The target was an FAD-dependent monooxygenase from Acetobacteraceae.

Target sequence: MADRYRIGRVFIAGDAAHVHPPTGGQGLNTSVQDAYNLGWKLASVLAEVPEVLLDSYEAERRPIASNMLRLSTRLLGEAKQGTMRRNREARQMDLCYCDSSLNVPGSVGGKVQAGDRAPDAPCRGQAGQRTRLFMVFKGPHWTLLGYQPHDRPSAIAGVRIVTVGAGQELVDEDGHIAEAYGIEPGQWVFVRPDGYIAGIFSSDDLEAQLSRYLAHVLPPRPADTFEGL

Starting minibinder: PLPFTDEELIAIFRALAAQSDSPEHREAVSFSAADVLYAFVRALARRDGSISPEERLEELVAKFRAEGIPVYDEFVAEARRRLRR

The predicted pose of the binder on its target:
């Protein structure tokens, strides 16, 4: 019984995920990406997020593992028959959780979309220091990235709210963020703890869409303070 | 209550930690492993406040290591840092 709460992907990983692709255009070990996907979901469920979140681990990672197995089997067959040629699919396969249940319905599409890995981009901090978006996304938190927003939403436990613009936490002086994301003033990008985009919103929709979504992916209570220990 | 038994959590953490067999993979996995350690410590501390969360972490790490689970110092350091927030 492949239970939705088990590490049922272990059979797939044990059988297929250790085939090292000769050129893998992604550059990341599939096992490492499985860990990145599972860890924050498990931690969330331990913090009383609904267990159904764990179903997304299999739903997101099984198709990736199946594609790698299928590709590896084809490459092995080509090598045995002396017809080995680099498959463009293997070198240029992009990771997207495009059908994930974790993608927010009604997210704006464009140059990037819900399910994509959030692009990195060079930028500057408030004091002019050089930094990159991946430094902002790094950590056990969700990130809500606002591009030249009108208003800032109220603080949300478990969500790092960061704004981009003149005099804001980040400055997109050379336009690298705008170019990487195709993002316009007033738009917000919601990024998962594993660095994937859950959704893109205008300021008009932000709080309505986030309120319902957050109830499904954040703990029902703020992090506790340990007292009387 | 926890959604998993202790045995299930041990098995899942072992599988997660096994993804970090090399030093470069270990660093990449350290945030995910630390997230799970931190969340587990918090869940246990909510059920039993007889020791501090930091003491709970050391207890849990010792238990996992006694089971042969590779709980690397990088994982523990990150989990400890989060507990101090």
């Amino acid at each position: 019984m492949a239970d939705r709460y088990r590490i049922g992907r272990v059979f797939i990983a044990g059988d297929a995920a250790h085939v090292h692709p000769p050129t893998g255009g992604q550059g990341l070990n599939t096992s490492v990406q499985d860990a990145y996907n599972l860890g924050w979901k498990l931690a969330s469920v331990l913090a009383e997020v609904p267990e159904v979140l764990l179903d997304s681990y299999e739903a997101e990672r099984r198709p990736i593992a199946s594609n790698m197995l299928r590709l590896s089997t084809r490459l092995l067959g080509e090598a045995k028959q002396g017809t080995m040629r680099r498959n463009r699919e293997a070198r240029q396969m992009d990771l997207c959780y495009c059908d994930s249940s974790l993608n927010v319905p009604g997210s704006v599409g464009g140059k990037v979309q819900a399910g994509d890995r959030a692009p990195d981009a060079p930028c500057r901090g408030q004091a002019g220091q050089r930094t990159r978006l991946f430094m902002v996304f790094k950590g056990p938190h969700w990130t809500l990235l606002g591009y030249q927003p009108h208003d800032r939403p109220s603080a949300i436990a478990g969500v790092r709210i960061v704004t981009v613009g003149a005099g804001q936490e980040l400055v997109d002086e050379d336009g690298h963020i705008a170019e990487a994301y195709g993002i316009e003033p007033g738009q917000w990008v919601f990024v998962r703890p594993d660095g994937y985009i859950a959704g893109i919103f205008s300021s008009d929709d932000l709080e309505a869409q986030l309120s319902r979504y957050l109830a499904h992916v954040l703990p029902p209570r703020p992090a506790d303070t340990f007292e009387g220990l | 209550p926890l959604p998993f038994t202790d045995e299930e959590l041990i098995a899942i953490f072992r599988a997660l930690a096994a993804q970090s067999d090399s030093p470069e993979h270990r660093e990449a996995v350290s945030f995910s492993a630390a997230d799970v350690l931190y969340a587990f410590v918090r869940a246990l501390a909510r059920r039993d406040g007889s020791i501090s969360p930091e003491e709970r972490l050391e207890e849990l790490v010792a238990k996992f290591r006694a089971e042969g689970i590779p709980v690397y110092d990088e994982f523990v350091a990150e989990a400890r840092r989060r507990l101090r927030r």

All structures and outcomes described here were computed, and none rests on a measurement of binding.

The first candidate changed binder Leu2 to Val and Ala45 to Ser. Leu2 had grazed target Leu46, and Ala45 had made no stable contact. The pair ranked worse than the starting design, which was kept. No reliable binding mode emerged, so contacts could not explain the result.

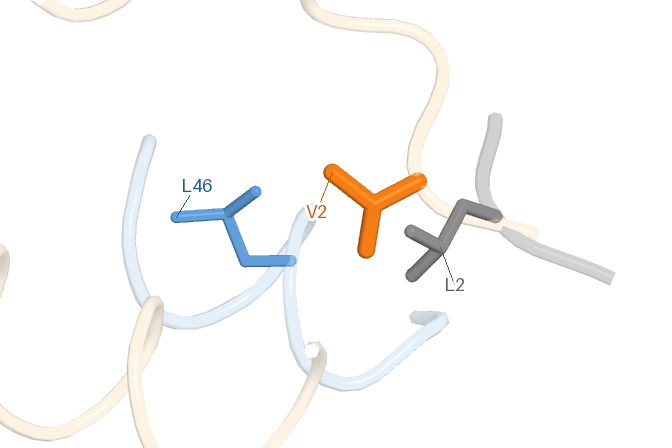
Leu2 to Val near target Leu46, with the old side chain in gray, the new one in orange and target residues in blue. The close-ups each come from a single predicted structure, whose polar contacts are dashed; the description keeps to bonds found in a majority of the models.

The next candidate combined Ala15 to Ile, Ala33 to Leu and Glu78 to Ala, at helical binder positions with no persistent target contact. It ranked better and became the best design so far. Only Ile15 reached the target, at Ala13, while binder Arg82 gained a salt bridge with target Asp224. The added nonpolar contact may have helped, but no mutation was tested alone.

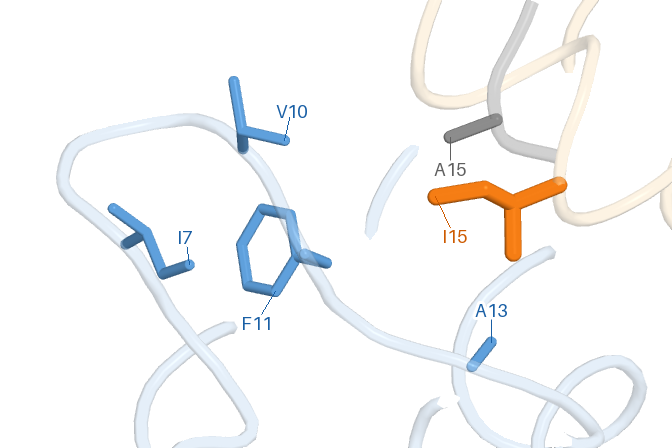
Ala15 to Ile, with target Ile7, Val10, Phe11 and Ala13.

In the binder's first helix, Ile15 was then changed to Tyr and Gln19 to Ala. They had rested against target Ala13 and Ala35, respectively. This candidate was predicted to bind more tightly, and both mutations were carried forward. Tyr15 met target Ile12 and hydrogen-bonded to Asp34, while Ala19 touched target Val32. Either the longer reach of Tyr or the trimming of a polar side chain could have contributed.

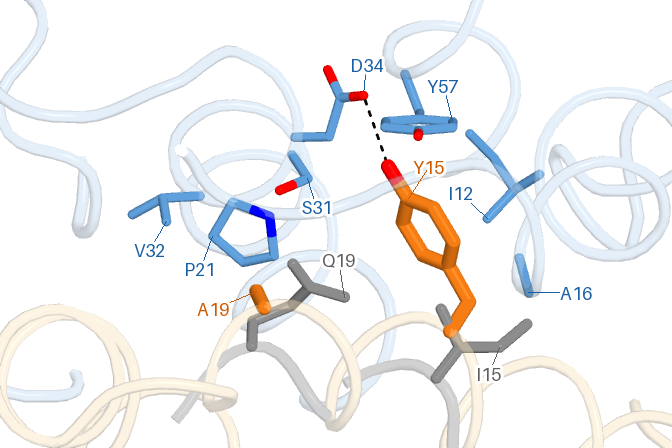
Ile15 to Tyr and Gln19 to Ala, with target residues including Ile12, Val32 and Asp34.

Pro3 to Tyr and Phe4 to Ser altered the binder's N-terminal loop, where Pro3 had contacted target Val45 and Phe4 had lain against Leu42 and Leu54. The change was computed to be unfavorable and was dropped. The binder shifted, with Tyr3 reaching target Leu46 and Ser4 making no lasting contact. Removing an aromatic ring from a leucine patch was a plausible cause, although the mutations were not separated.

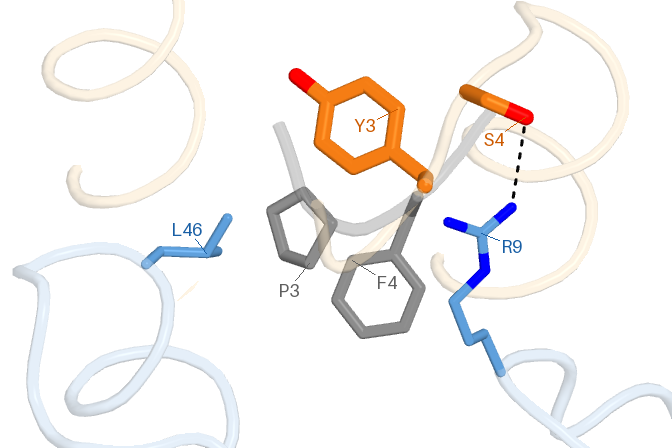
Pro3 to Tyr and Phe4 to Ser near target Arg9 and Leu46, with the old binder laid onto the new pose.

Another candidate carried Pro3 to His, Tyr15 to Leu and Ala28 to Tyr. Pro3 had touched target Val45, Tyr15 had engaged Ile12 and Asp34, and Ala28, in the second helix, had brushed Val32 and Tyr36. It ranked far worse than the best design so far. In a shifted pose, His3 had no steady partner, Leu15 met target Ala13 and Ala35, and Tyr28 reached Phe134. Binder Phe4 lost target Leu54 and binder Leu16 lost Leu38, suggesting that the combination disturbed the nonpolar fit.

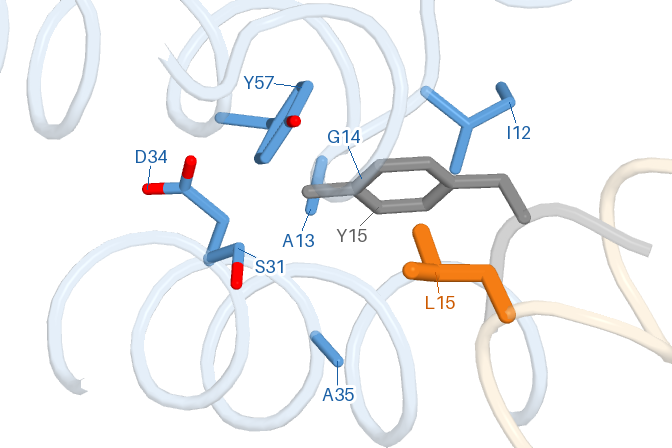
Tyr15 to Leu, with target residues including Ile12, Ala13, Asp34 and Ala35.

Leu2 to Val was next tested alone, replacing the loop residue that lightly contacted target Leu46. The result was expected to be a much weaker binder and was set aside. Val2 touched target Arg9 and formed a backbone hydrogen bond with it, but the binder moved, losing contacts with target Val45, Val32 and Pro140. The β-branched residue may have reshaped the loop at a cost to the wider interface.

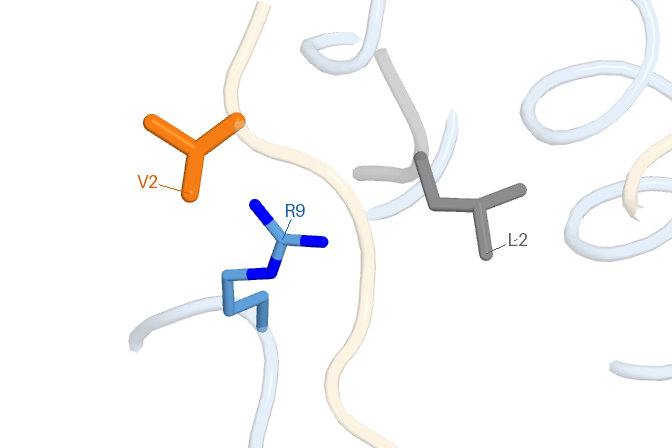
Leu2 to Val near target Arg9, with the old binder laid onto the new pose.

Ile12 to Val shortened a side chain in the binder's first helix that had contacted target Ile7. This mutation was computed to be strongly unfavorable and was not kept. Val12 instead touched target Ile12 and Leu42, and binder Phe4 gained Val45 and Leu46. The position appeared sensitive to a single methyl group, though the contacts did not explain so large a loss.

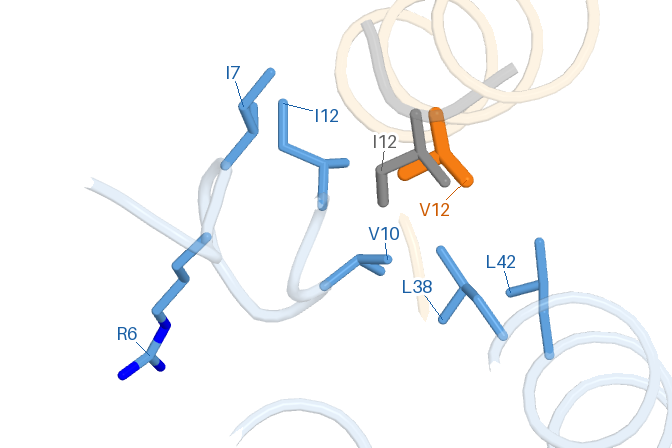
Binder Ile12 to Val, with target residues including Ile7, Ile12 and Leu42.

Tyr15 to Leu was then made by itself, removing the binder ring that lay against target Ile12 and hydrogen-bonded to Asp34. The candidate was predicted to bind more weakly, so Tyr15 stayed. Leu15 touched target Val10 instead, and binder Pro3 lost Val45. Leu apparently suited this partly polar site less well, which did not establish that the hydrogen bond was required.

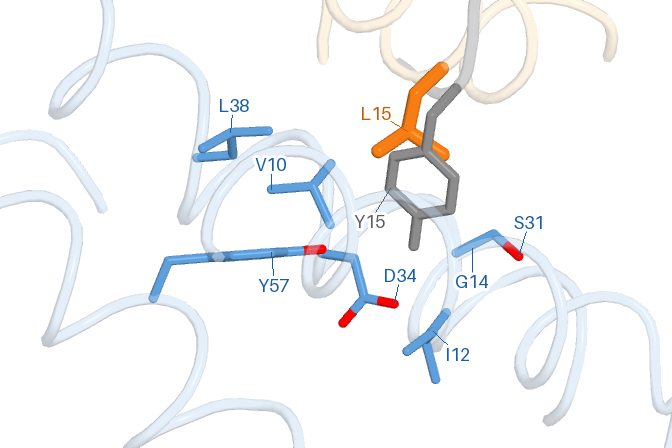
Tyr15 to Leu, with target residues including Val10, Ile12 and Asp34.

Leu9 to Asp, Leu16 to Pro and Arg82 to Phe were introduced together. In the binder's first helix, Leu9 had skimmed target Leu42 and Leu46, and Leu16 had contacted Ala35 and Leu38. Arg82, in the fourth helix, had touched target Pro140. The candidate ranked far worse and was discarded. It could not be placed reliably on the target. Proline disrupts helices and Asp is poorly suited to a leucine surface, but neither could be blamed individually.

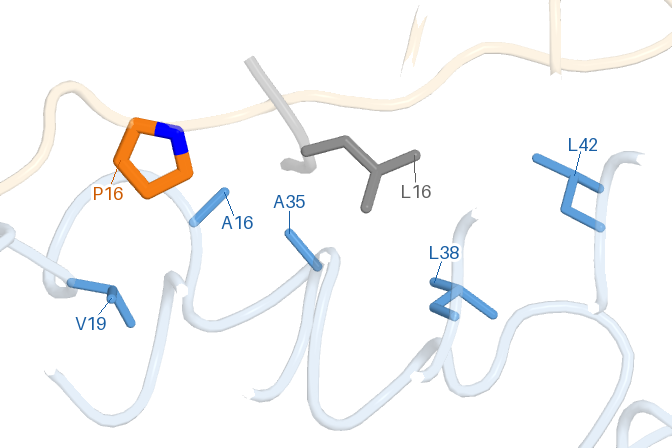
Leu16 to Pro near target Ala35, Leu38 and Leu42, with the variant laid onto the earlier design's pose.

The following candidate paired Leu9 to Met with Arg46 to Gln. Leu9 had lain at the edge of target Leu42 and Leu46, while Arg46, in the second helix, had touched target Glu48 and hydrogen-bonded to the backbone of Leu46. A weaker binder was predicted, leaving the best design so far unchanged. Neither new residue held a contact, and the pose shifted. Losing a long, positive side chain beside an acidic residue may have contributed.

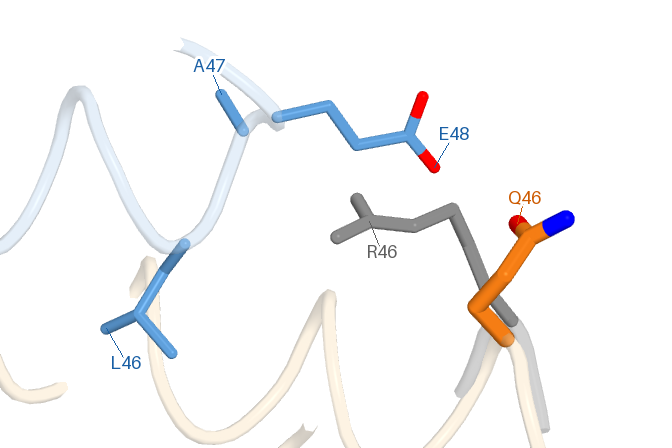
Arg46 to Gln, with target Leu46, Ala47 and Glu48.

Asp35 to Leu changed a residue in the binder's second helix that had touched target Ala43. This mutation was computed to be favorable and was adopted. Leu35 retained Ala43 and also reached target Trp40, Pro140 and Phe226, while binder Arg46 gained a salt bridge with Asp224. Leu probably filled this nonpolar site without the cost of stripping water from a carboxylate.

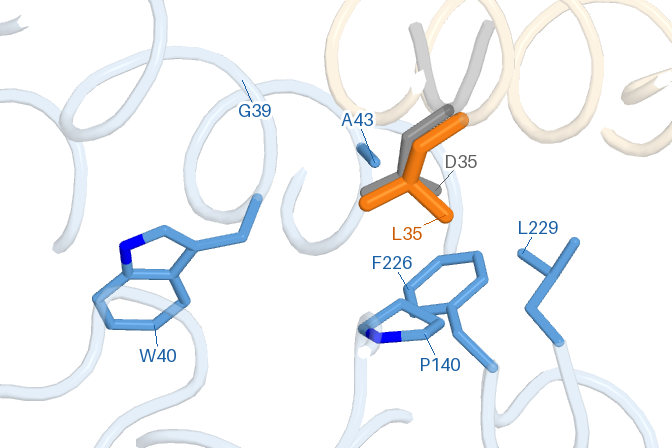
Asp35 to Leu, with target residues including Trp40, Ala43, Pro140 and Phe226.

On the same helix, Phe31 was changed to Ile and Ala43 to Val. Phe31 had covered target Tyr36, Gly139 and Pro140, whereas binder Ala43 had only grazed Leu46. The candidate was predicted to bind much more weakly and was not retained. Ile31 kept only Pro140, and Val43 pressed against target Leu46. Lost aromatic contact was one likely factor, and β-branched residues are also less suited to helices.

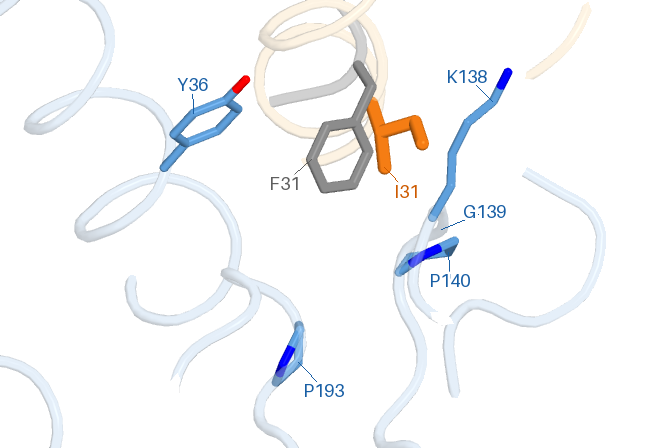
Phe31 to Ile, with target residues including Tyr36, Gly139 and Pro140.

Ala39 to Glu replaced a small residue in the second helix that faced target Ala43, Leu46 and Phe226. It ranked far worse, and Ala39 was kept. Glu39 still touched Ala43 and Leu46, but target Phe226 lost contact with binder positions 35, 38 and 39. The larger, charged side chain probably crowded this nonpolar cluster.

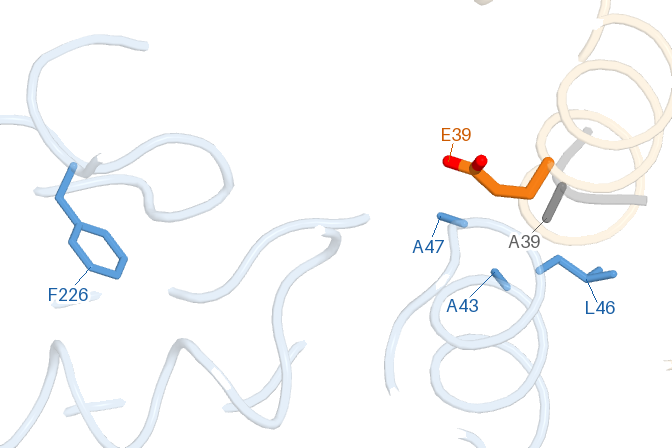
Ala39 to Glu, with target Ala43, Leu46, Ala47 and Phe226.

At the neighboring binder position, Phe40 to Leu altered a side chain that rested on target Leu46. This candidate was expected to be a stronger binder and became the best design so far. Leu40 kept the same partner, so the contacts did not explain the gain. A smaller aliphatic group may simply have fitted more easily.

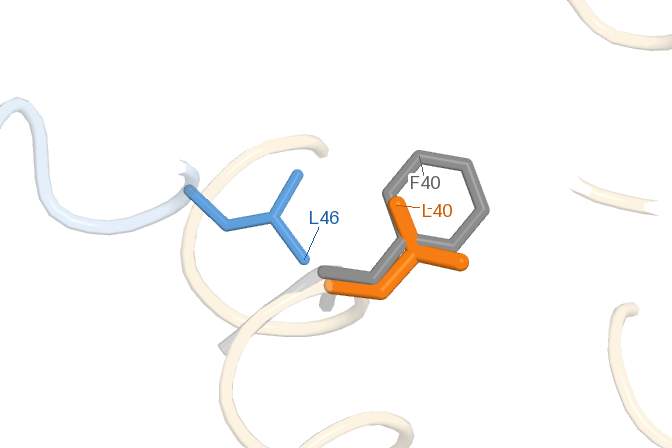
Phe40 to Leu, with target Leu46.

Asp6 to Met and Tyr15 to Ala were made together in the binder's first helix. Asp6 had no stable target contact, while Tyr15 by then touched target Ile12, His18 and Leu38 and hydrogen-bonded to Asp34 and Tyr57. The candidate ranked better, and both mutations were kept. Met6 had no steady partner, and Ala15 only brushed target Phe11 and Ala13. However, binder Pro3 gained target Leu46 and a backbone hydrogen bond to Arg9, and Phe4 gained Phe11. A better-seated N-terminal loop may have offset the lost tyrosine contacts, but neither mutation could be credited alone.

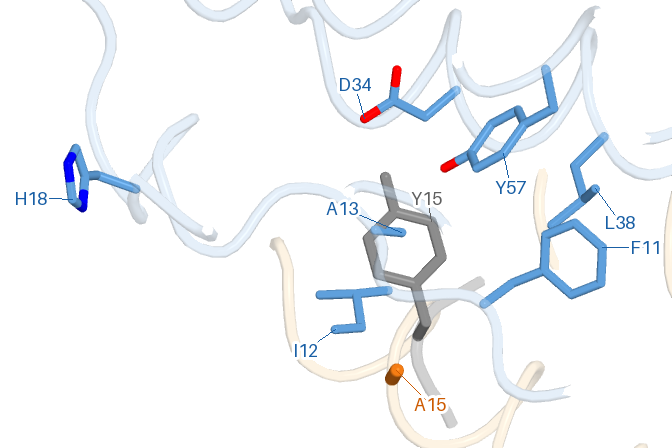
Tyr15 to Ala, with target residues including Phe11, Ala13, Asp34 and Tyr57.

That candidate was the best overall. It ranked far better than the starting design and had a confidently predicted interface. It differed from the start in carrying Met6, Ala19, Leu33, Leu35, Leu40 and Ala78, with position 15 back at Ala.

Final minibinder: PLPFTMEELIAIFRALAAASDSPEHREAVSFSLALVLYALVRALARRDGSISPEERLEELVAKFRAEGIPVYDEFVAAARRRLRR

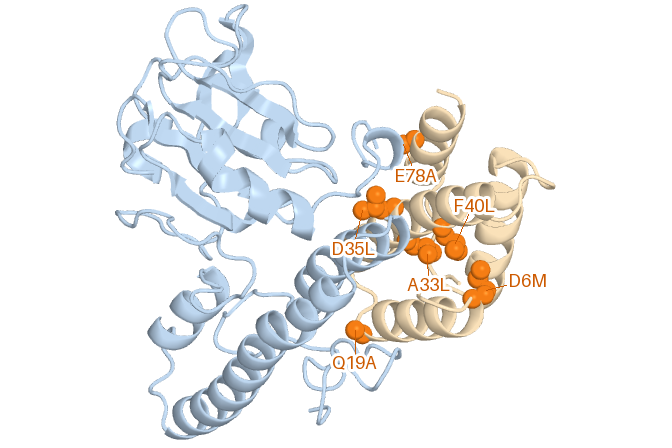
The whole final complex, with the target in pale blue, the binder in pale orange and side chains that differ from the start as orange spheres.

Overall, the predictions favored a nonpolar binder face against the target helix spanning Ala35 to Leu46. Binder Phe4, Ile12, Phe13 and Val36 surrounded target Leu42, Leu16 covered Ala35 and Leu38, and Phe31 lay against Tyr36 and Pro140. Single mutations gave the clearest preferences: Leu over Val at binder position 2, Ile over Val at 12, Leu over Asp at 35, Ala over Glu at 39 and Leu over Phe at 40. At position 15, Tyr outranked Leu, yet the best design had Ala, so its hydrogen bonds appeared dispensable.

Polar contacts lay mostly around this core. Binder Glu8 paired with target Arg9, His25 hydrogen-bonded to Ser31, Arg42 and Arg46 paired with Asp224, and Arg46 also with Glu48. The predictions argued against placing charge in the cluster around target Ala43, Leu46 and Phe226. Less directly, from combined mutations, they also disfavored losing the binder's aromatic rings at 4 and 31, removing its Arg46 or putting proline in its first helix.